The site on this ChsH2 rubredoxin-like zinc ribbon domain-containing protein poses a mixed chemical problem. Its strands and loops expose aliphatic and aromatic side chains close to charged residues and backbone polar groups, so a binder has to cover nonpolar surface while leaving the polar groups either paired or open to water. The binder here is a helical minibinder of 91 residues. All structures are computed, and the effect of each mutation is inferred from the predicted interface rather than measured.

Target sequence: MEKLFVQKCSNCNKFTFPKKYFCSECGNTEFEAISINEGKVEEISVIRHMLGQKDWKPRKIANIKTALGIYITAGIEDAAQVGDALYIYSDNGAPIGKLIEEK

Starting binder sequence: NVYEKFKELLILLFGEEFEEEIDEFLGSYSEKELETIMRMFEKQGGAIEAIFDFYIQDGPSPEEIENDPELKAMYEKMISNYSNIMKELNQ

The predicted pose of the binder on its target:
């Protein structure tokens, strides 16, 4: 499990994810990486197809709202529901959310 | 309406030669499903950027792309088109 990083523009402080070539707000190209590790499920959908891929398997995805006010779209487990708190991380570049284990 | 918006973005990224495949892809979803997916992408900093990121992050590995000439050509075109779109927005 790798840490997930969001990018903060060094000039205007806008947060973005994933890393952009330049800041969409001010055009600056320098960013500070900020580690982020949790958020809350806001919406869920299933992506059943990916263009050009014959072997795509349906993936459950969620919009995860973070404390920084930005959203991470990540793959989630079947048990996750709207409103759940998730631990978020990177798996070979792909954002993943897991239920925070309690009980 | 959301179908047409989604189709426009996919054509911008992949090119008009993929129009039939794009219609097959989008036609497999209900209007409500497309609205939800589009809303999710728009919340992640912009629809075209979110779609691109999804194809990069959740798509096939670099090895899988390299070993499939058709997939490689599609991804190379998508990356080139995205770069041009982002350069125009920076102007």
């Amino acid at each position: 499990m790798e840490k997930l990083f969001v990018q903060k523009c060094s000039n205007c402080n806008k947060f973005t994810f994933p890393k952009k070539y330049f800041c969409s707000e001010c055009g600056n190209t320098e960013f500070e990486a900020i580690s982020i590790n949790e958020g809350k499920v806001e919406e869920i959908s299933v992506i059943r197809h990916m263009l050009g891929q014959k072997d795509w398997k349906p993936r459950k995805i969620a919009n995860i709202k973070t404390a920084l006010g930005i959203y991470i779209t990540a793959g989630i487990e079947d048990a996750a529901q709207v409103g759940d708190a998730l631990y978020i991380y990177s798996d070979n570049g792909a954002p993943i959310g897991k239920l925070i284990e309690e009980k | 309406n959301v179908y047409e918006k989604f189709k426009e973005l996919l054509i911008l990224l992949f090119g008009e030669e993929f129009e039939e495949e794009i219609d097959e892809f989008l036609g497999s979803y209900s209007e409500k499903e497309l609205e939800t997916i589009m809303r999710m992408f728009e919340k992640q900093g912009g629809a075209i950027e979110a779609i691109f990121d999804f194809y990069i992050q959740d798509g096939p590995s670099p090895e899988e792309i390299e070993n499939d000439p058709e997939l490689k050509a599609m991804y190379e075109k998508m990356i080139s088109n995205y770069s041009n779109i982002m350069k125009e927005l920076n102007q």

Every mutation is made in the binder. Each mutant is built on and compared with the reference, meaning the best design so far, which at first is the starting binder.

## Lys43→Tyr

Of the reference and the Lys43→Tyr mutant, the reference is the better predicted binder. Lys43, in binder helix 3, forms salt bridges with target Glu42 and Glu43 and lies against target Tyr71. The tyrosine cannot be placed reliably, but removing a positive charge beside these carboxylates is a plausible cost. The lysine stays.

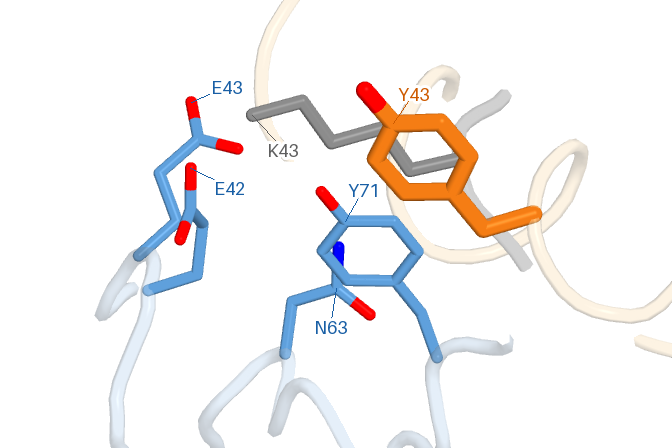
Lys43→Tyr, with the old side chain in gray, the new one in orange, and target Glu42, Glu43, Asn63 and Tyr71 in blue. Throughout, dashed lines are the polar contacts of just the one model drawn; a bond that most other predictions lack is treated as absent in the text.

## Ile37→Glu

The binding prediction for Ile37→Glu is no change. This helix 3 position touches target Ile47 with either side chain, and binder Phe25 picks up a contact with target Met50. The methylene groups of glutamate may stand in for part of the isoleucine. The mutation is not kept.

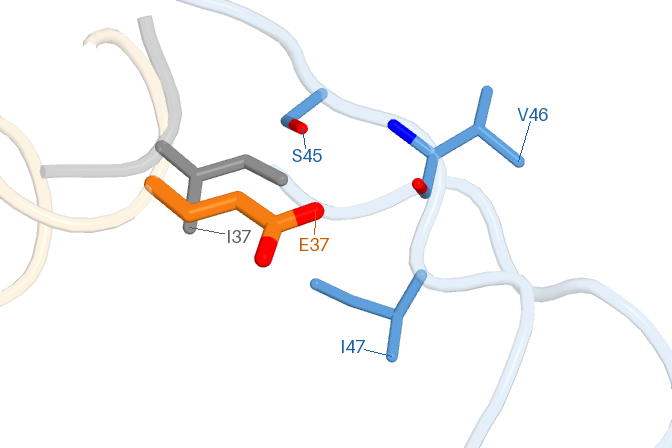
Ile37→Glu beside target Ser45, Val46 and Ile47.

## Ser28→Glu

Per the model, Ser28→Glu probably does not alter affinity. In helix 2, both residues hydrogen bond to target His49 and, through their backbone, to target Arg48. The glutamate and binder Tyr29 also come to rest against that histidine, but the extra contact brings no evident benefit, and the serine remains.

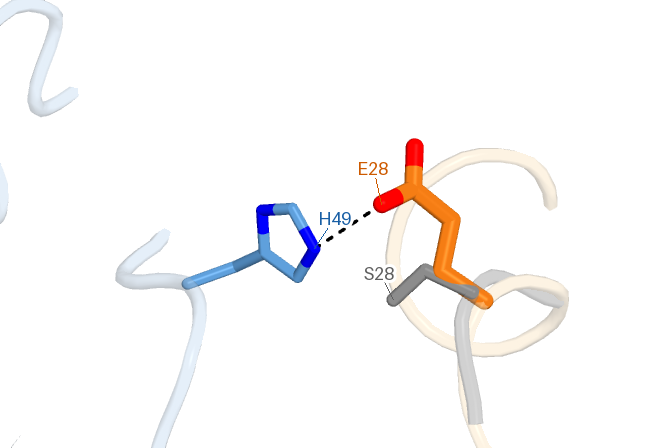
Ser28→Glu next to target His49.

## Pro60→Leu

The Pro60→Leu mutant is predicted to bind less strongly than the reference. This loop position meets target Gln53 before and after, and binder Phe25 gains contact with target Met50, so the contacts do not explain the loss. Proline restricts its own backbone and may hold the loop in a useful shape. It is retained.

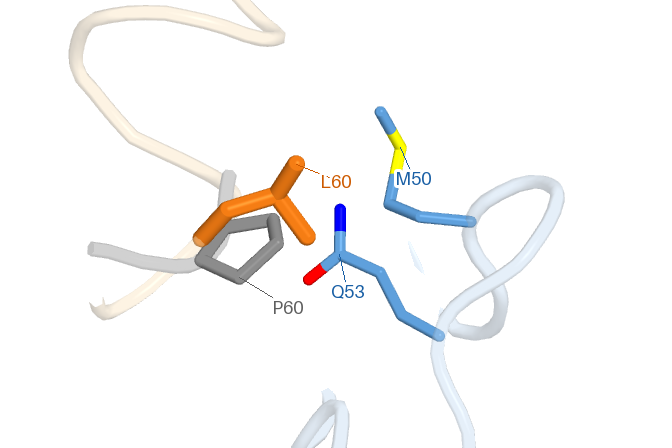
Pro60→Leu with target Met50 and Gln53.

## Gln44→Thr

Between the reference and the Gln44→Thr mutant, the prediction favors neither. Gln44, in helix 3, lies against target Thr73 and hydrogen bonds to its backbone and side chain, whereas the shorter threonine touches target Tyr71. The lost bonds may be worth little more than bonds to water, or the new contact may offset them. The reference is unchanged.

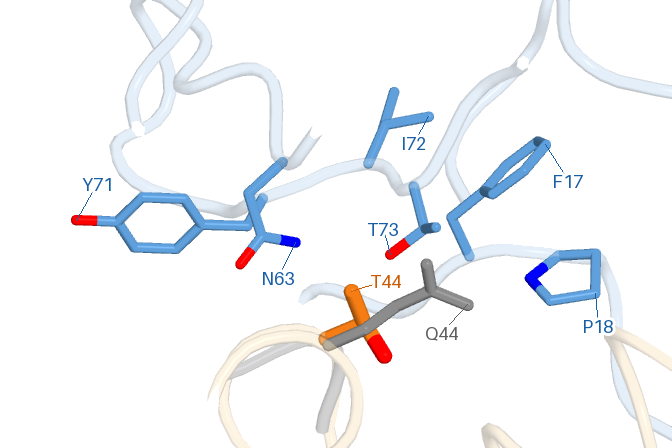
Gln44→Thr among target residues including Asn63, Tyr71, Ile72 and Thr73.

## Phe25→Val

For Phe25→Val, the computed result is a gain in binding. The helix 2 phenylalanine contacts target His49, while valine reaches both His49 and Leu51. Nearby, binder Phe18 meets target Leu51, binder Tyr29 meets target Ile47 and binder Glu33 settles against target Arg48, although binder Ser28 loses its hydrogen bonds to the target. The smaller, branched side chain may let this face of the binder fit more closely around the target loop. This mutant becomes the reference.

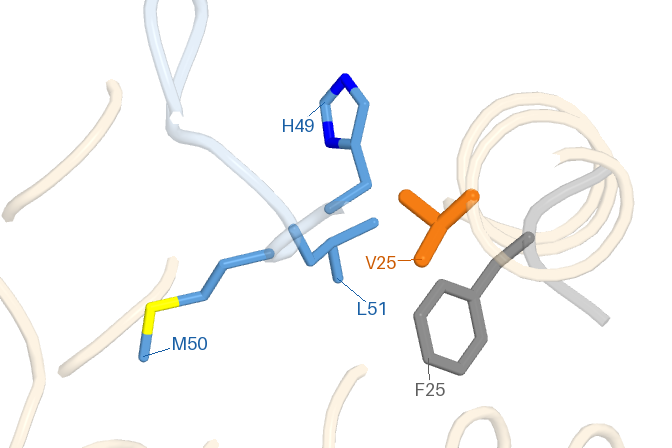
Phe25→Val against target His49, Met50 and Leu51.

## Ser28→Asp and Tyr29→Met

Together, Ser28→Asp and Tyr29→Met probably boost affinity, according to the model. Ser28 only grazes target Arg48 and His49 in the reference, whereas aspartate sits against the histidine and hydrogen bonds to it. In the adjoining binder loop, methionine keeps the contact with target Arg48 but gives up the tyrosine's contact with target Ile47 and its hydrogen bonds to the target backbone. Binder Glu33 also loses its packing against target Arg48.

A carboxylate is a good partner for a histidine NH, which may help, but neither mutation is tested alone. Both are carried forward.

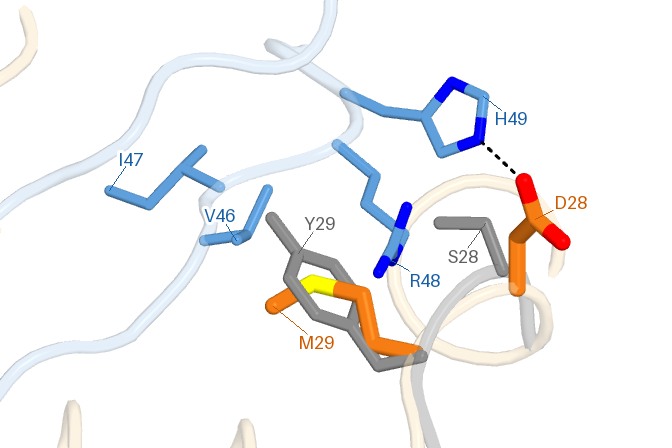
Ser28→Asp and Tyr29→Met along target Val46, Ile47, Arg48 and His49.

## Phe54→Ser and Leu71→His

The mutant combining Phe54→Ser and Leu71→His is predicted to bind far less strongly than the reference. Phe54, in helix 4, nestles among target Ile47, Met50 and Trp56, while serine only skims Ile47 and Met50. In helix 6, histidine keeps the leucine's contact with target Gly52 and adds a hydrogen bond to its backbone. Binder Asp58 gains contact with target Trp56, and binder Phe18 leaves target Leu51.

A small polar residue in a nonpolar patch, a poorly accommodated histidine, or both could be responsible. Neither mutation is kept.

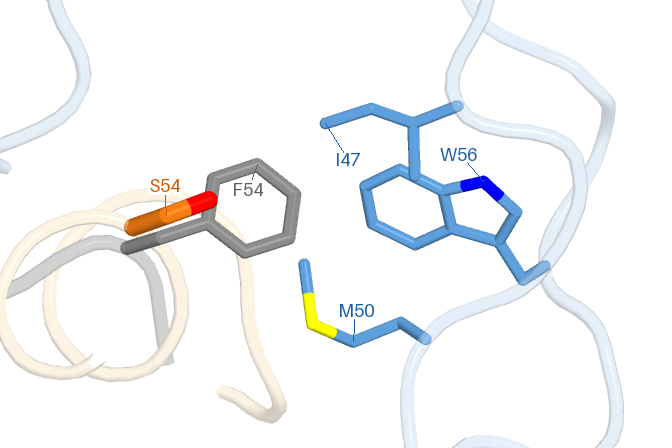
Phe54→Ser facing target Ile47, Met50 and Trp56.

## Glu21→Gln

Neither the reference nor the Glu21→Gln mutant is the better binder in the model. Both side chains only brush target Leu51 from helix 2, so the charge removed has no evident partner on the target. The glutamate stays.

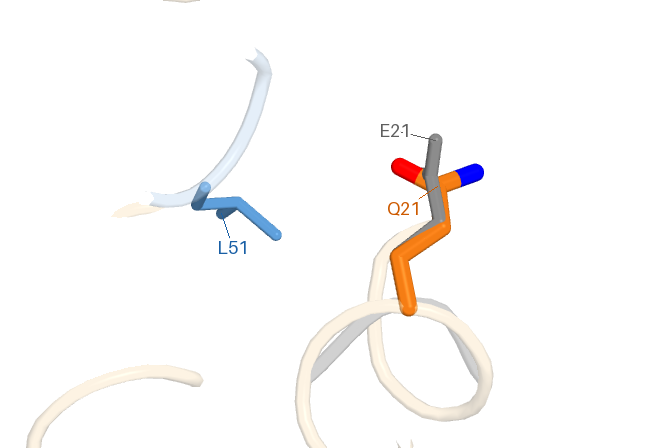
Glu21→Gln near target Leu51.

## Gln44→Ile and Tyr55→Met

The binding prediction for Gln44→Ile with Tyr55→Met is a loss. Isoleucine touches target Tyr71, and the hydrogen bonds from position 44 to target Thr73 and Lys20 disappear. In helix 4, methionine keeps the tyrosine's contact with target Met50 but neither covers target Leu51 nor bonds to its backbone. Binder Phe18 also parts from that leucine, while binder Glu21 moves against it and bonds to the backbone of target Gly52.

The earlier tolerance of threonine at position 44 casts suspicion on Tyr55→Met, but the effects are not separated. Both mutations are dropped.

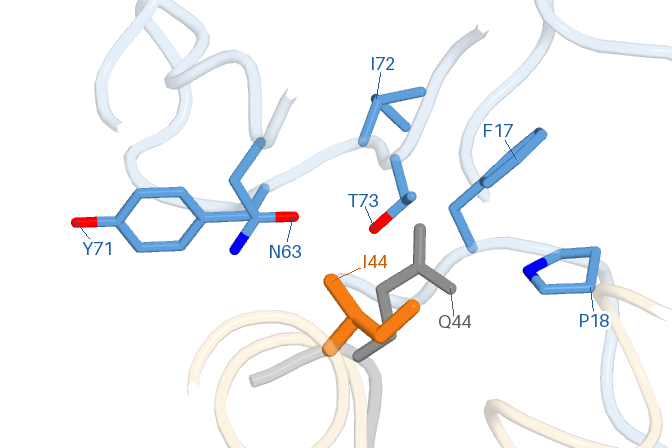
Gln44→Ile with nearby target residues including Pro18, Asn63, Tyr71 and Thr73.

## Glu24→Ser

Per the model, Glu24→Ser probably leaves affinity as it is. The helix 2 glutamate has only marginal contact with target His49, and serine makes no consistent contact with the target, as befits a position at the rim of the interface. The reference stands.

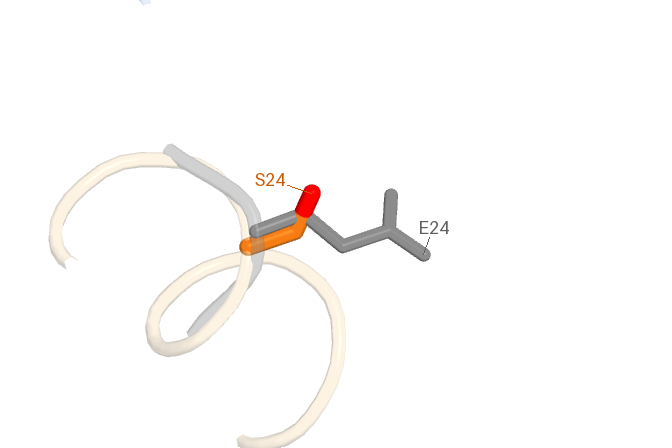
Glu24→Ser, with no target residue close enough to be drawn.

## Asp58→Phe

In the prediction, the Asp58→Phe mutant seems to bind more strongly than the reference. Aspartate, in helix 4, forms a salt bridge with target Arg59. Phenylalanine instead lies against that arginine and extends over target Trp56, Ala74, Gly75, Ala94 and Pro95, while binder Phe54 gains contact with target Ile61. Burying this largely nonpolar surface probably outweighs the ion pair, whose partners must shed water to meet. The mutant becomes the reference.

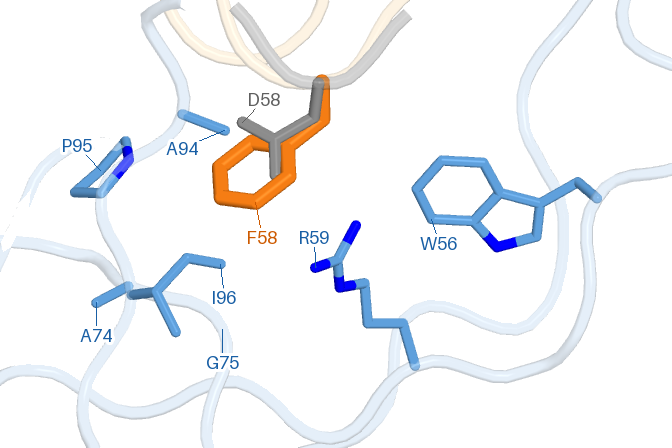
Asp58→Phe among target Trp56, Arg59, Ala74, Gly75, Ala94, Pro95 and Ile96.

## Glu24→Val and Asp53→Leu

Of the reference and the mutant carrying Glu24→Val and Asp53→Leu, the reference is expected to bind better. Position 24 remains at the fringe of target His49. Leucine at position 53, in helix 4, preserves contact with target Pro18 but forfeits the salt bridge to target Lys20. Elsewhere the binder gains contacts with target Thr73 and Ala94 and loses some with target Leu51, Gly52 and Trp56.

The missing salt bridge is the likelier cause, since position 24 tolerates serine, although valine there is not tested alone and could strain the helix. Neither mutation is retained.

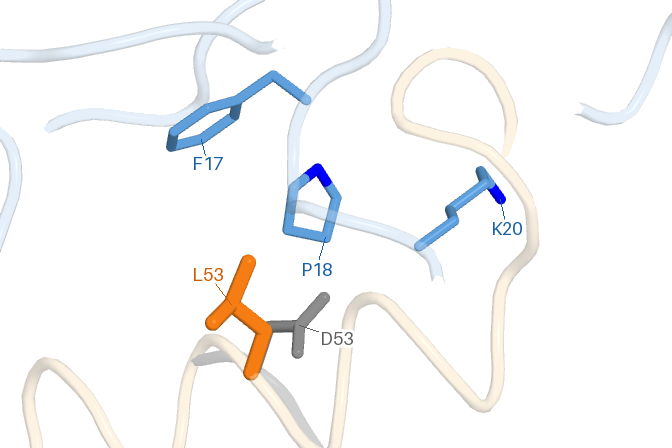
Asp53→Leu beside target Phe17, Pro18 and Lys20.

## Met29→Ile

For Met29→Ile, the computed result is no change in binding. Methionine rests on target Arg48, while isoleucine makes only glancing contact with target Val46 and Arg48. Close packing from this loop position therefore appears dispensable. Methionine stays in the reference.

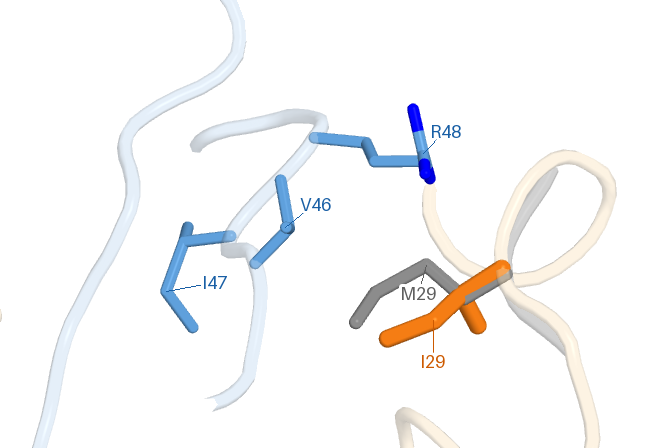
Met29→Ile near target Val46, Ile47 and Arg48.

## Phe14→Leu

The model indicates that Phe14→Leu probably lowers affinity. Either residue reaches target Leu51 from helix 1, but in the mutant binder Phe18 and Ile22 both lose touch with it, and binder Phe54 separates from target Trp56. The larger ring may organize the nonpolar cluster that surrounds the target leucine. Phe14 is kept.

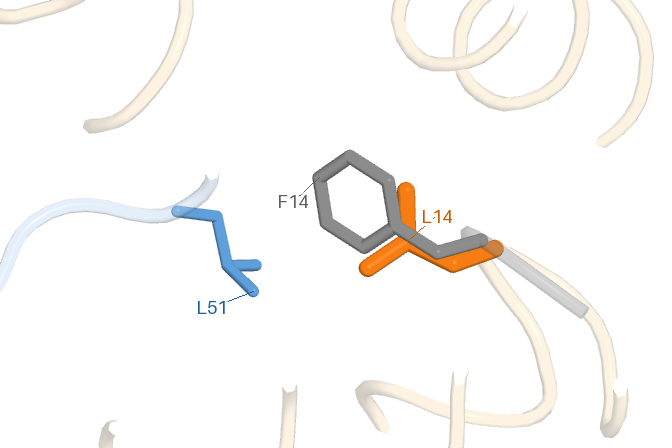
Phe14→Leu against target Leu51.

## Phe54→Tyr

The Phe54→Tyr mutant appears, in the model, to bind less strongly than the reference. Tyrosine retains the contacts with target Ile47 and Met50 but loses those with target Trp56 and Ile61, and binder Phe58 also comes away from the tryptophan. The added hydroxyl may be hard to accommodate in these nonpolar surroundings, displacing both binder rings. The mutation is not adopted.

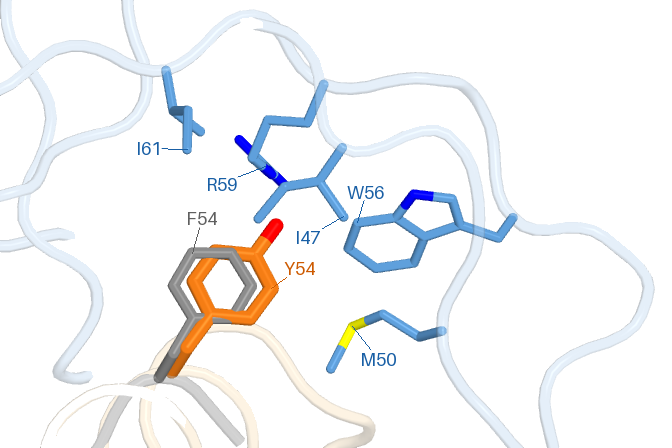
Phe54→Tyr among target Ile47, Met50, Trp56, Arg59 and Ile61.

## Ile22→Lys and Met29→Phe

Between the reference and the mutant with Ile22→Lys and Met29→Phe, neither is the better predicted binder. Lysine in helix 2 still touches target Leu51, presumably through its aliphatic stem, and phenylalanine extends the reach of position 29 from target Arg48 to Ile47 and His49. Binder Val25 and Glu33 gain packing with target Met50 and Arg48, respectively, while binder Phe18 and Phe58 lose it with target Leu51 and Trp56. These changes may cancel, and the pair is not carried forward.

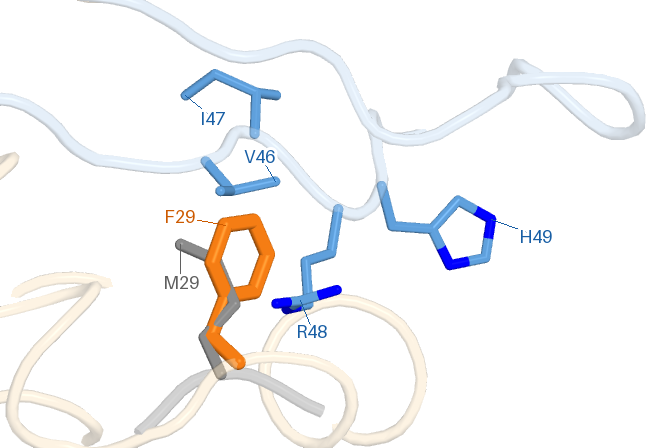
Met29→Phe along target Val46, Ile47, Arg48 and His49.

## Pro60→Tyr

The binding prediction for Pro60→Tyr is a loss. Contact with target Gln53 persists, leaving no explanation in the contacts. Since leucine also fares worse here, the proline's influence on the binder loop is a reasonable inference. Proline again stays.

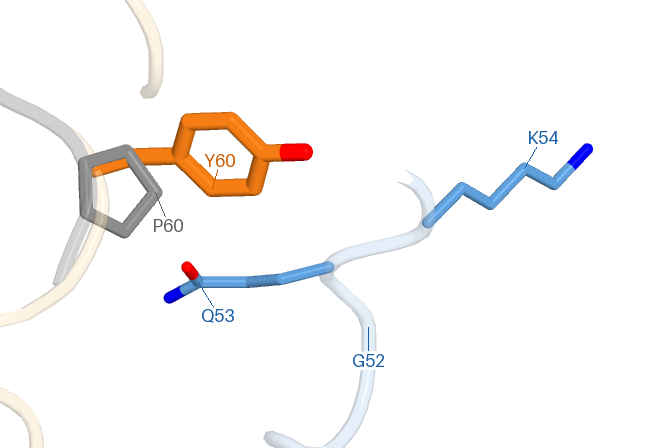
Pro60→Tyr beside target Gly52, Gln53 and Lys54.

## Phe54→Thr

Per the model, Phe54→Thr probably does not alter affinity. Threonine touches target Met50 but gives up target Ile47, Trp56 and Ile61, while binder Ile37 shifts from target Ile47 to Ile61. That shift may compensate in part, though the contacts do not readily explain why threonine is tolerated and tyrosine is not. An aromatic ring is apparently not essential here, so its absence alone cannot be assumed to explain the large loss with Phe54→Ser and Leu71→His. The reference is unchanged.

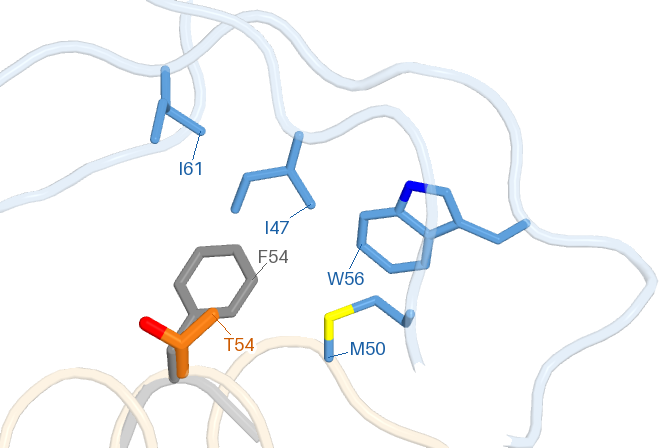
Phe54→Thr facing target Ile47, Met50, Trp56 and Ile61.

## The final design and the target's preferences

The best design of the series carries Phe25→Val, Ser28→Asp, Tyr29→Met and Asp58→Phe. It is predicted to bind far better than the starting binder, and its interface is modelled with confidence.

Final binder sequence: NVYEKFKELLILLFGEEFEEEIDEVLGDMSEKELETIMRMFEKQGGAIEAIFDFYIQFGPSPEEIENDPELKAMYEKMISNYSNIMKELNQ

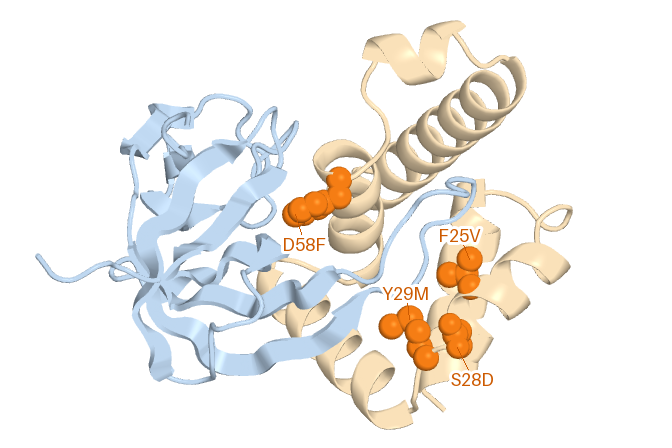
The final complex, with the target in pale blue, the binder in pale orange and the side chains that differ from the start as orange spheres.

The predictions favor well-fitted nonpolar side chains in two regions. Target Leu51 is enclosed by binder Phe14, Phe18, Ile22, Val25, Tyr55 and Met74, and the preferred size depends on position: phenylalanine over leucine at 14, but valine over phenylalanine at 25. The target surface around Trp56, Ala74 and Pro95 prefers phenylalanine to aspartate at binder position 58. Beside it, binder position 54 accepts phenylalanine or threonine. Binder Met40 also lies broadly across the target strands, although it is never varied.

Around these regions, the favored design pairs binder Lys43 with target Glu42, binder Asp53 with target Lys20, and binder Asp28 with target His49, with the evidence for both aspartates coming only from double mutants. Binder positions 21, 24, 29, 37 and 44 each tolerate the single substitution made there. The predictions argue against tyrosine at 43 or 54, replacing Pro60, and shrinking Phe14. They also disfavor the combinations Gln44→Ile with Tyr55→Met, Glu24→Val with Asp53→Leu and, most strongly, Phe54→Ser with Leu71→His.